The starting design is a nanobody modelled against a DUF6881 domain-containing protein from Gammaproteobacteria, with its loops resting on a largely hydrophobic patch that has an acidic edge.

Target sequence: MATYIYSKWHGSPQGSPVEFYSELDNERYEIRKVEVFRDGSYGYADKSNATKSTKLGVVPVPSIEEIAGDPEFDARVITQKQFDEKWQEATSK

Starting nanobody: QLQLVESGGGLVQAGGSMRLSCAASRNFNIYEVGWHRQAPGKQRELVAKIAGEGTDYADSVKGRFTISRDNTKNTVYLQMNSLKVEDTAVYYCAAFLILSGPGYWGQGTQVTVSS

Backbone model:
């Protein structure tokens, strides 16, 4: 059963994503991801397809507590529906 | 911004040991941190990396090098044992955000292994 998370990076440098939507397997490896950039553009990735600058990670994503423990980040669990809506926005553009 | 400073390099005889340190300017718990090296005339290559409790090593250093992390000191270490002349290189510390891959690099520290 997958876990869905949202992370916001307040300290994001120019050219890096400001928001992350992540679908994680039960070992917390990324299955799908959407990155939102400062100009509102998207990157996305799954096992078969990816935009140029976006890739699935090869290590488990840290817990919500670990991500939110960084002063530059907020993070929370989201629903599958919330993730899927963002995924459709990112992949249809 | 995350800043990384390497230390511990120098001259060592083949068969010897050396420990490199990489001090981060702030907490790096959500980063994948690693050591890369670049010998003269060669491309920079990954040596070892650590993220969470997972570690990974280049085949050429397995069994000889150990990466470890002390989050209370915001520091990553590379213990290098059984050093060989071919380990001679500038060693760079790098950190990549696990969520997305912008990288931060240290200045490098020279390791020279003499025969």
């Amino acid at each position: 059963m997958a876990t869905y998370i949202y992370s916001k990076w307040h300290g994001s440098p120019q050219g890096s994503p400001v928001e992350f939507y992540s679908e994680l397997d039960n070992e917390r490896y990324e299955i799908r991801k959407v990155e939102v950039f400062r100009d509102g553009s998207y990157g996305y990735a799954d096992k078969s397809n990816a935009t140029k600058s976006t890739k699935l990670g090869v290590v488990p994503v840290p817990s919500i507590e670990e991500i939110a423990g960084d002063p530059e980040f907020d993070a929370r669990v989201i629903t599958q529906k919330q993730f899927d809506e963002k995924w459709q926005e990112a992949t249809s553009k | 911004q995350l800043q990384l400073v390497e230390s511990g390099g120098g001259l060592v005889q083949a068969g010897g040991s050396m420990r490199l340190s990489c001090a981060a300017s702030r907490n790096f718990n959500i980063y994948e941190v690693g050591w890369h090296r670049q010998a003269p005339g060669k491309q920079r290559e990954l040596v070892a990396k650590i993220a969470g409790e997972g570690t990974d090593y280049a085949d050429s250093v397995k069994g000889r090098f150990t990466i470890s992390r002390d989050n209370t000191k915001n520091t990553v270490y590379l213990q290098m044992n059984s050093l060989k002349v071919e380990d001679t290189a500038v060693y760079y510390c790098a950190a990549f955000l696990i969520l997305s891959g912008p990288g931060y690099w240290g200045q490098g520290t020279q390791v020279t292994v003499s025969s």

Numbering runs sequentially along each chain and follows no antibody scheme. In the binder's CDR3, Leu97 lies against target Trp9 and Phe73, Ile98 against Val59 and Pro62, and Pro102 against Trp9. Binder Leu99 nestles among target Phe20, Ile67 and Phe73, with a backbone hydrogen bond to Lys33, while binder Ser100 meets target Pro17 and Phe20 and hydrogen-bonds to Glu35. In CDR1, Ile30 contacts target Pro62, Glu66, Ile67, Asp70 and Phe73, and Arg26 forms salt bridges with target Asp70 and Glu72. Ala51 of CDR2 touches target Val59.

All structures and binding outcomes here are computed rather than measured. Each variant is compared with the baseline, the best design up to that point.

If the baseline acquires tryptophan in place of both Lys49 and Leu99, which way does binding move? Downward, by prediction. In CDR2, Lys49 only grazes target Val58, and its replacement finds no lasting partner. Trp99 keeps the leucine's contacts and adds target Val61 and Pro62, but binder Ile30 loses target Pro62, Glu66 and Ile67. The large ring may be crowding CDR1 aside.

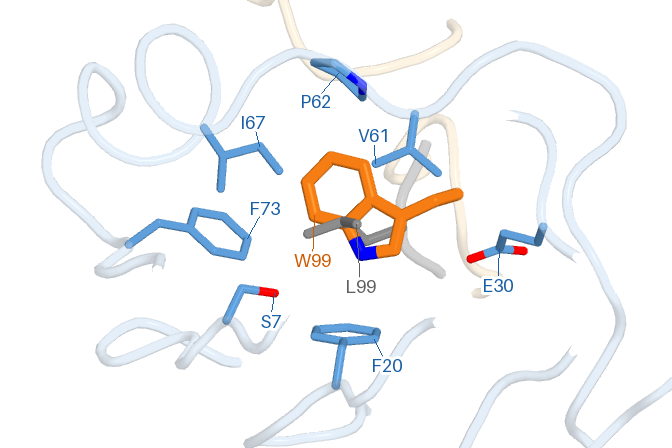
Tryptophan (orange) in place of Leu99 (gray), with target residues including Phe20, Ile67 and Phe73 in blue. Throughout, dashed lines are the polar contacts of just the one model drawn; the discussion ignores those that don't recur across predictions.

Is the variant with histidine in place of Leu99 a stronger binder? No, it is predicted to be far weaker. The nanobody has no reliable modelled position on the target. This change stands alone, which suggests that a polar ring is a poor substitute for leucine among the hydrophobic target residues Phe20, Ile67 and Phe73.

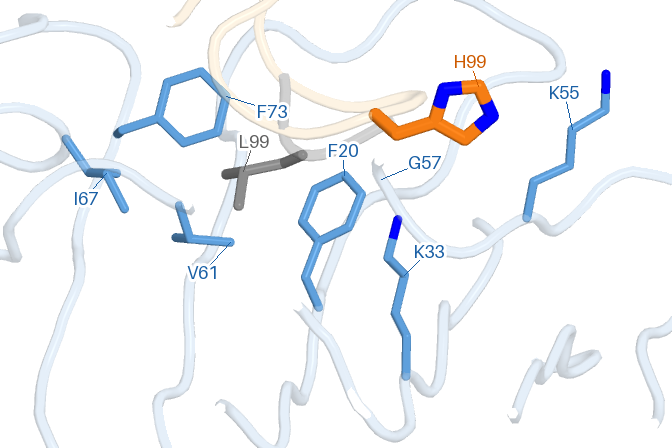
Histidine in place of Leu99, with target Phe20, Lys33, Ile67 and Phe73.

How do tryptophan in place of Arg26 and phenylalanine in place of Tyr31 look for binding? Poor; predicted binding deteriorates sharply. No trustworthy arrangement emerges. Tyr31 only brushes target Asp70, whereas Arg26 pairs with target Asp70 and Glu72, so the lost positive charge is a plausible cause, though the two CDR1 changes are not separated.

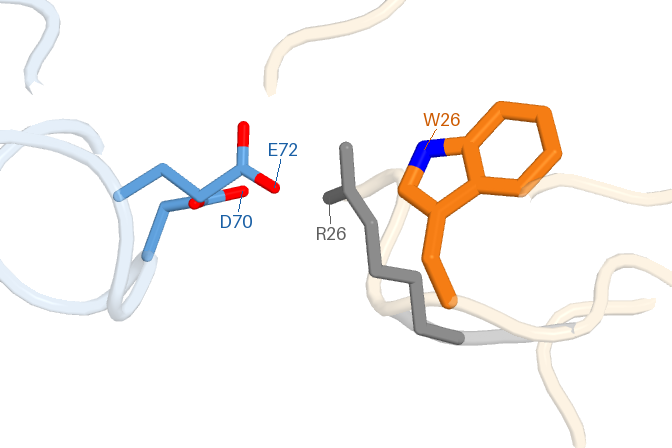
Tryptophan in place of Arg26, laid onto the earlier design's pose beside target Asp70 and Glu72.

With aspartate in place of Leu97 and alanine in place of Ser100, where would binding go? Steeply downward, the prediction says. The complex becomes uncertain. Aspartate brings a charge to where leucine covers target Trp9 and Phe73, and alanine lacks the hydroxyl for bonding to target Glu35. Either could be costly.

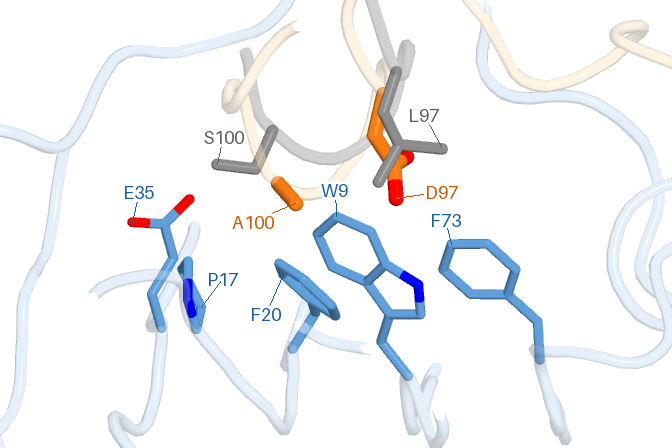
Aspartate in place of Leu97 and alanine in place of Ser100, with target Trp9, Phe20, Glu35 and Phe73.

Does tyrosine in place of Ile30, with methionine in place of Leu99, make a stronger binder? No, a much weaker one is expected. No dependable binding geometry is found. Both original side chains touch target Ile67 and Phe73, and a bulky ring beside a longer, flexible chain may fit that shared surface badly.

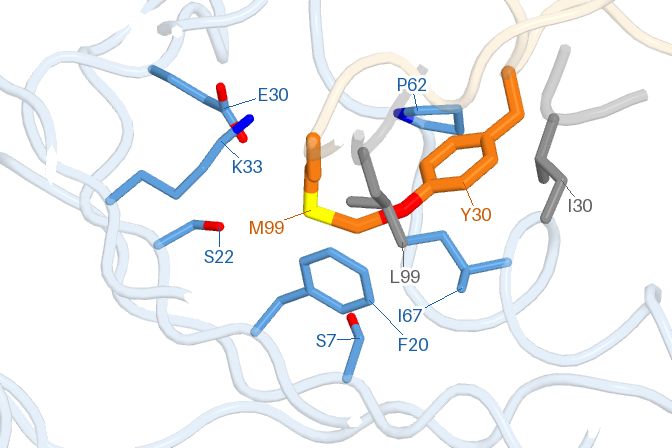
Tyrosine in place of Ile30 and methionine in place of Leu99, with target Phe20, Pro62 and Ile67.

What is the outlook for valine in place of both Leu97 and Ile98? Poor, with a large fall in computed binding. The nanobody's placement is left in doubt. Valine is hydrophobic too, but shorter, so the pair may fail to span the surface from target Trp9 and Phe73 to Val59 and Pro62.

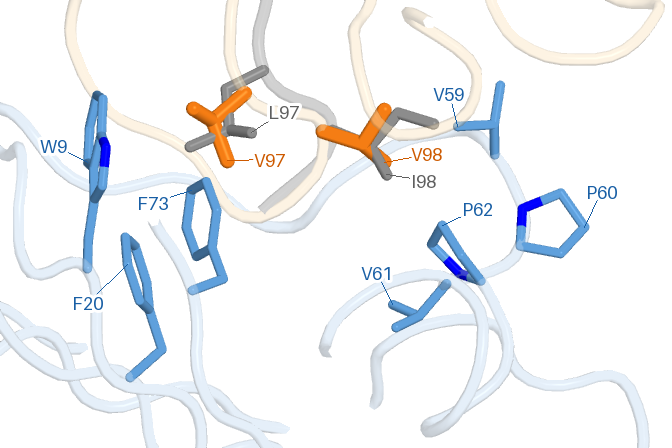
Valine in place of Leu97 and Ile98, with target Trp9, Val59, Pro62 and Phe73.

If the baseline takes leucine in place of Phe28, which way does binding move? Upward, by prediction, and Leu28 is carried forward. Neither side chain at this CDR1 position makes a persistent target contact. Elsewhere, binder Pro102 gains target Pro13, while binder Ser100 loses target Pro17 and Phe20. The contacts do not explain the gain, though an effect on loop shape is possible.

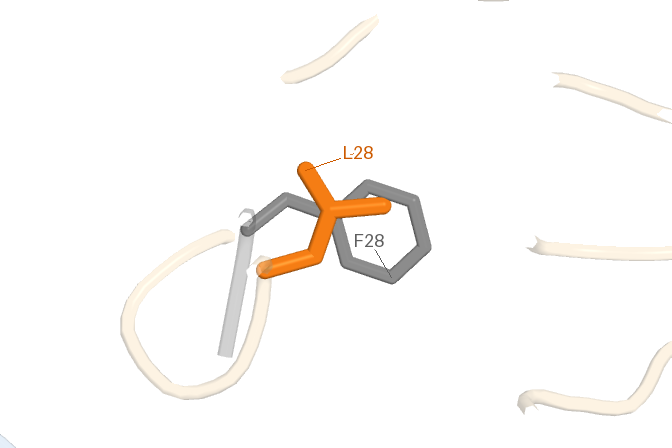
Leucine in place of Phe28, with no target residue near enough to draw.

Is the variant with isoleucine in place of Asn29 and valine in place of Ile98 stronger? No, it is modelled as weaker. In CDR1, Ile29 settles against target Glu66, which asparagine only skims, and Val98 still reaches target Val59 and Pro62. No lost contact accounts for the decline, although valine may bury less surface.

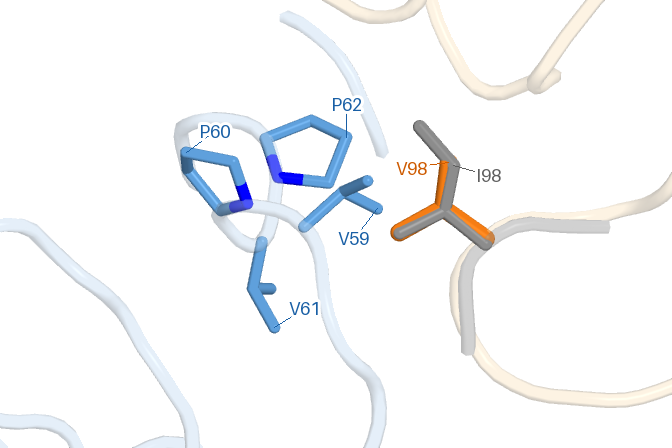
Valine in place of Ile98, beside target Val59, Pro60, Val61 and Pro62.

How does asparagine in place of both Ile30 and Leu99 look? Poor; expected binding drops a long way. The prediction settles on no credible complex. Burying polar amides against target Ile67 and Phe73 would probably cost them their hydrogen bonds to water with little in return.

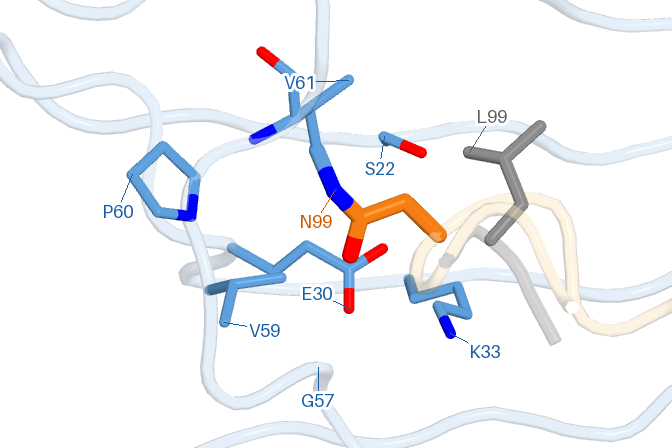
Asparagine in place of Leu99, with target residues including Glu30, Lys33 and Val61.

Given tyrosine in place of Glu32 and glutamate in place of Ser100, where would binding head? Far downward, as computed. Binder position 32 in CDR1 stays marginal to target Val59. Glu100 gives up serine's hydrogen bond to target Glu35 and lies against target Lys55 instead, perhaps because the two acids repel.

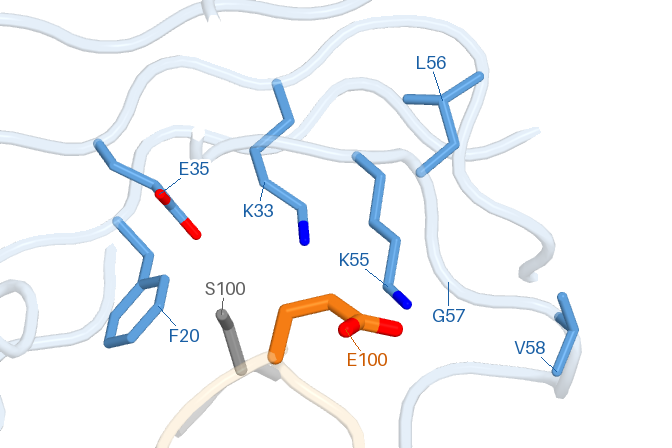
Glutamate in place of Ser100, with target Phe20, Lys33, Glu35 and Lys55.

Do tyrosine in place of Arg26 and threonine in place of Gly101 strengthen binding? No, it is predicted to weaken greatly. Tyr26 touches target Pro71 and hydrogen-bonds to Glu72, but the salt bridge is gone. Position 101 in CDR3 has little target contact either way, yet neighboring Pro102 loses target Pro13. Lost charge or reduced loop flexibility could be responsible.

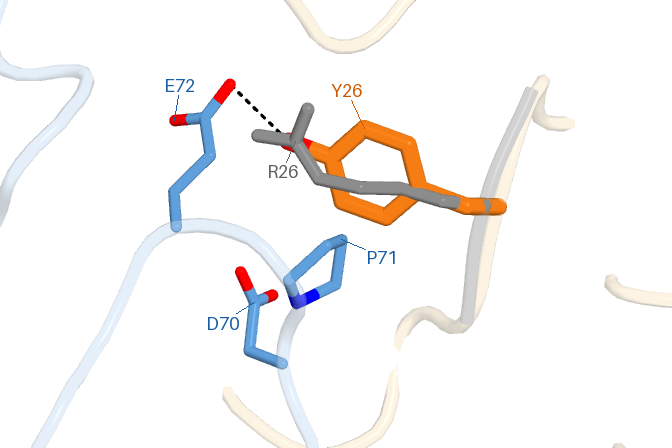
Tyrosine in place of Arg26, beside target Asp70, Pro71 and Glu72.

How do leucine in place of Ile98 and tyrosine in place of Pro102 look? Promising: predicted binding improves, and both join the baseline. Leu98 keeps target Val59 and Pro62, while Tyr102 covers target Trp9 as well as Pro13. Binder Ser100 regains target Phe20 but loses its bond to Glu35, and binder Ala51 leaves target Val59. An aromatic ring suits a tryptophan and proline surface, although neither change is tested alone.

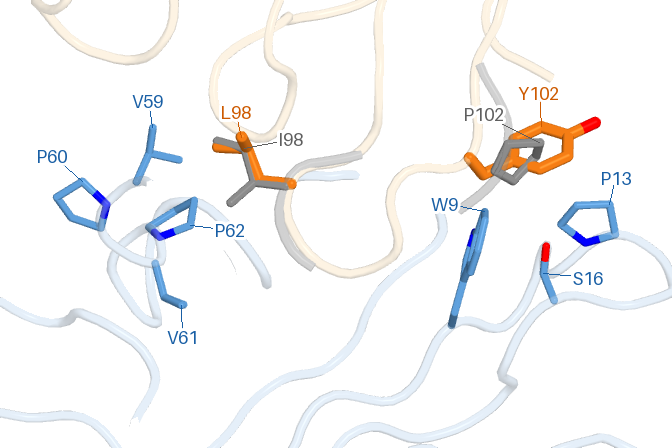
Leucine in place of Ile98 and tyrosine in place of Pro102, with target Trp9, Pro13, Val59 and Pro62.

If the baseline acquires lysine in place of Arg26 and isoleucine in place of Leu98, which way does binding move? Upward in the prediction, so both are kept. Lys26 preserves the salt bridges to target Asp70 and Glu72, with less packing against Pro71 and Glu72. The restored Ile98 meets the same target residues as leucine. The acidic edge evidently accepts either cation, but the contacts leave the improvement unexplained.

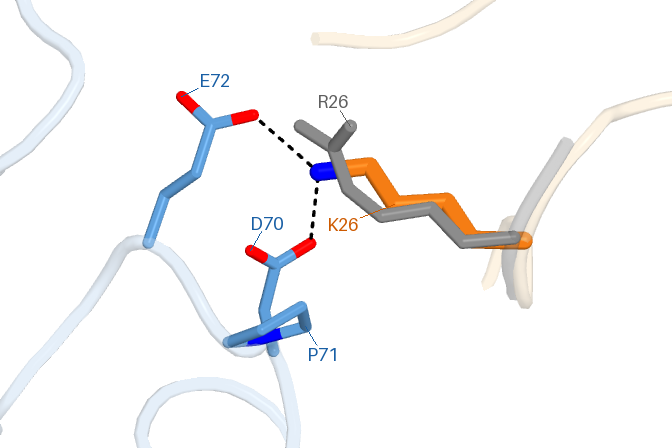
Lysine in place of Arg26, beside target Asp70, Pro71 and Glu72.

Is the variant with histidine in place of Asn29 and phenylalanine in place of Leu99 stronger? No, it is computed to be far weaker. His29 adds a hydrogen bond to the backbone of target Glu66, and Phe99 extends to target Val61 and Pro62. However, binder Ile30 loses target Ile67 and binder Ile98 loses target Val59, so the ring may gain ground at its neighbors' expense.

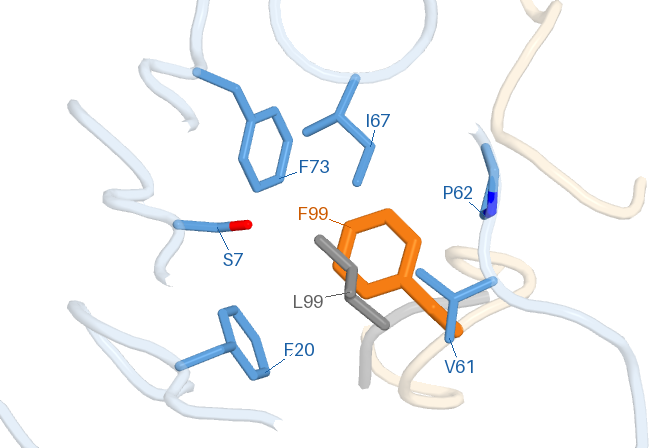
Phenylalanine in place of Leu99, among target Phe20, Val61, Pro62, Ile67 and Phe73.

What are the prospects for tyrosine in place of Ile98 and glycine in place of Ser100? Poor; modelled binding falls steeply. Tyr98 trades target Val59 for Val61 and Ile67, while binder Leu99 loses its hold on that same Ile67. Gly100 gives up target Phe20. Competition for space and a looser loop are both plausible causes.

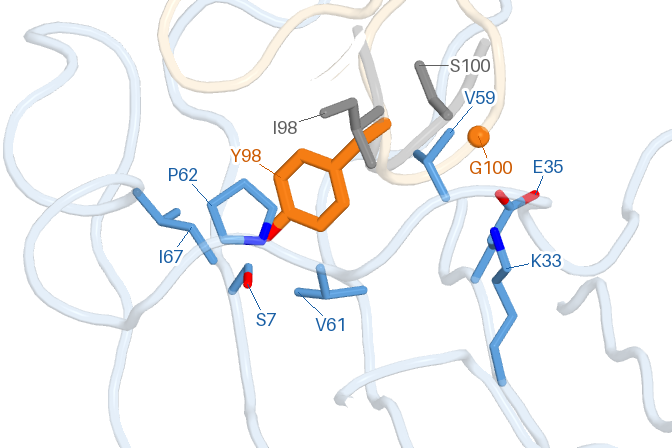
Tyrosine in place of Ile98 and glycine in place of Ser100, with target Lys33, Val59, Val61 and Ile67.

With aspartate in place of Glu32 and phenylalanine in place of Leu99, where would binding go? Sharply downward, by prediction. Asp32 loses even glutamate's faint touch on target Val59. Phe99 gains target Val61 and Pro62 but loses Ile67, the nanobody shifts, and binder Ile30 parts from target Pro62. This again suggests too much bulk at position 99.

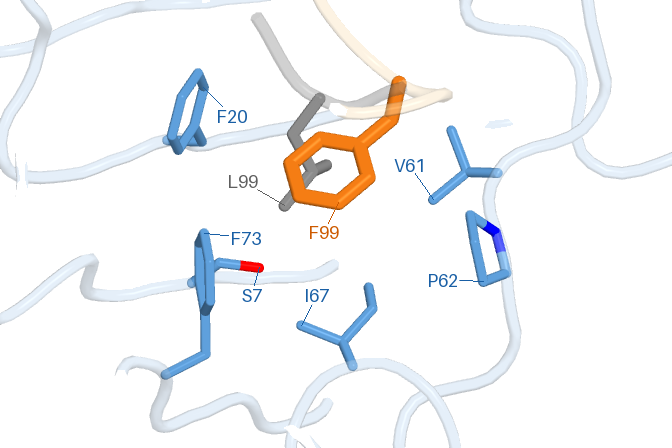
Phenylalanine in place of Leu99, with target Ser7, Phe20, Val61, Pro62, Ile67 and Phe73.

Does valine in place of Ala51 make a stronger binder? No, it is predicted to bind about as well, and the baseline keeps alanine. Both side chains rest on target Val59, and the extra methyl groups find no new partner.

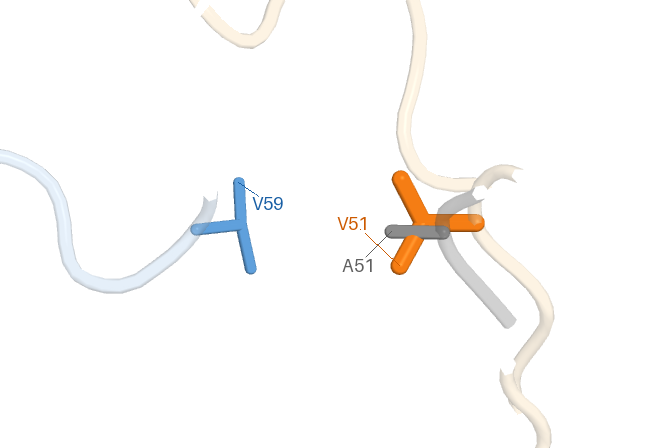
Valine in place of Ala51, beside target Val59.

How do phenylalanine in place of Leu99 and tyrosine in place of Ser100 look? Poor; expected binding deteriorates greatly. Phe99 loses target Phe20, Phe73 and the backbone bond to Lys33, while Tyr100 lies on those two rings and hydrogen-bonds to target Ser7. The nanobody moves and CDR1 sheds contacts, so the adjacent aromatics appear to fit only by rearranging the interface.

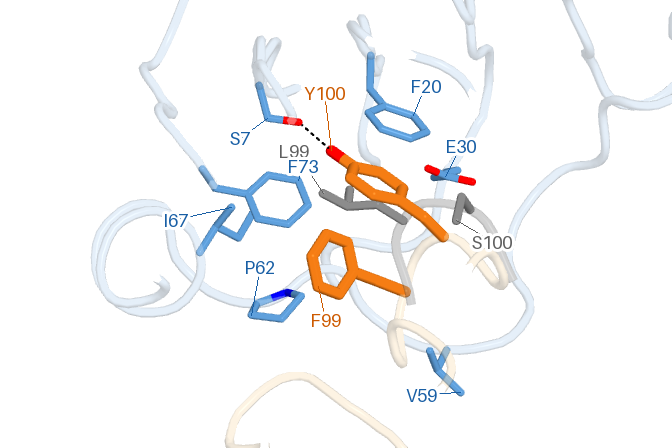
Phenylalanine in place of Leu99 and tyrosine in place of Ser100, with target Ser7, Phe20, Ile67 and Phe73.

The best design overall carries lysine in place of Arg26, leucine in place of Phe28 and tyrosine in place of Pro102. It is predicted to bind far better than the start, with a confidently modelled interface.

Final nanobody: QLQLVESGGGLVQAGGSMRLSCAASKNLNIYEVGWHRQAPGKQRELVAKIAGEGTDYADSVKGRFTISRDNTKNTVYLQMNSLKVEDTAVYYCAAFLILSGYGYWGQGTQVTVSS

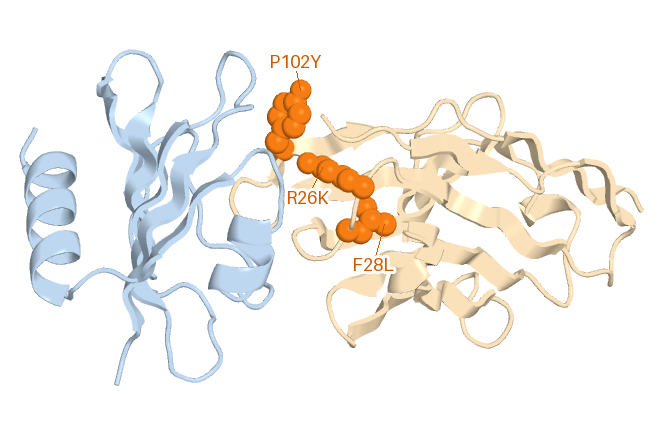
The whole final complex, with the target pale blue, the binder pale orange and the side chains that differ from the start as orange spheres.

For this target, the predictions favor a core of medium-sized aliphatic side chains on the binder: Ile30 and Leu99 around target Ile67 and Phe73, Leu97 on target Trp9 and Phe73, and isoleucine or leucine at 98 on target Val59 and Pro62. Around that core, they favor a positive charge at binder position 26 facing target Asp70 and Glu72, serine at 100 beside target Phe20, and tyrosine at 102 over target Trp9 and Pro13, though this evidence comes from paired changes. Leucine at 28 helps on its own, apparently indirectly.

The predictions argue against replacing binder Leu99, since every variant that does so fares worse. They also disfavor variants that make the core polar, shorten it to valine, crowd it with rings or remove the charge at 26. New contacts count for little in these models when they displace the ones that hold CDR1 and CDR3 on the target.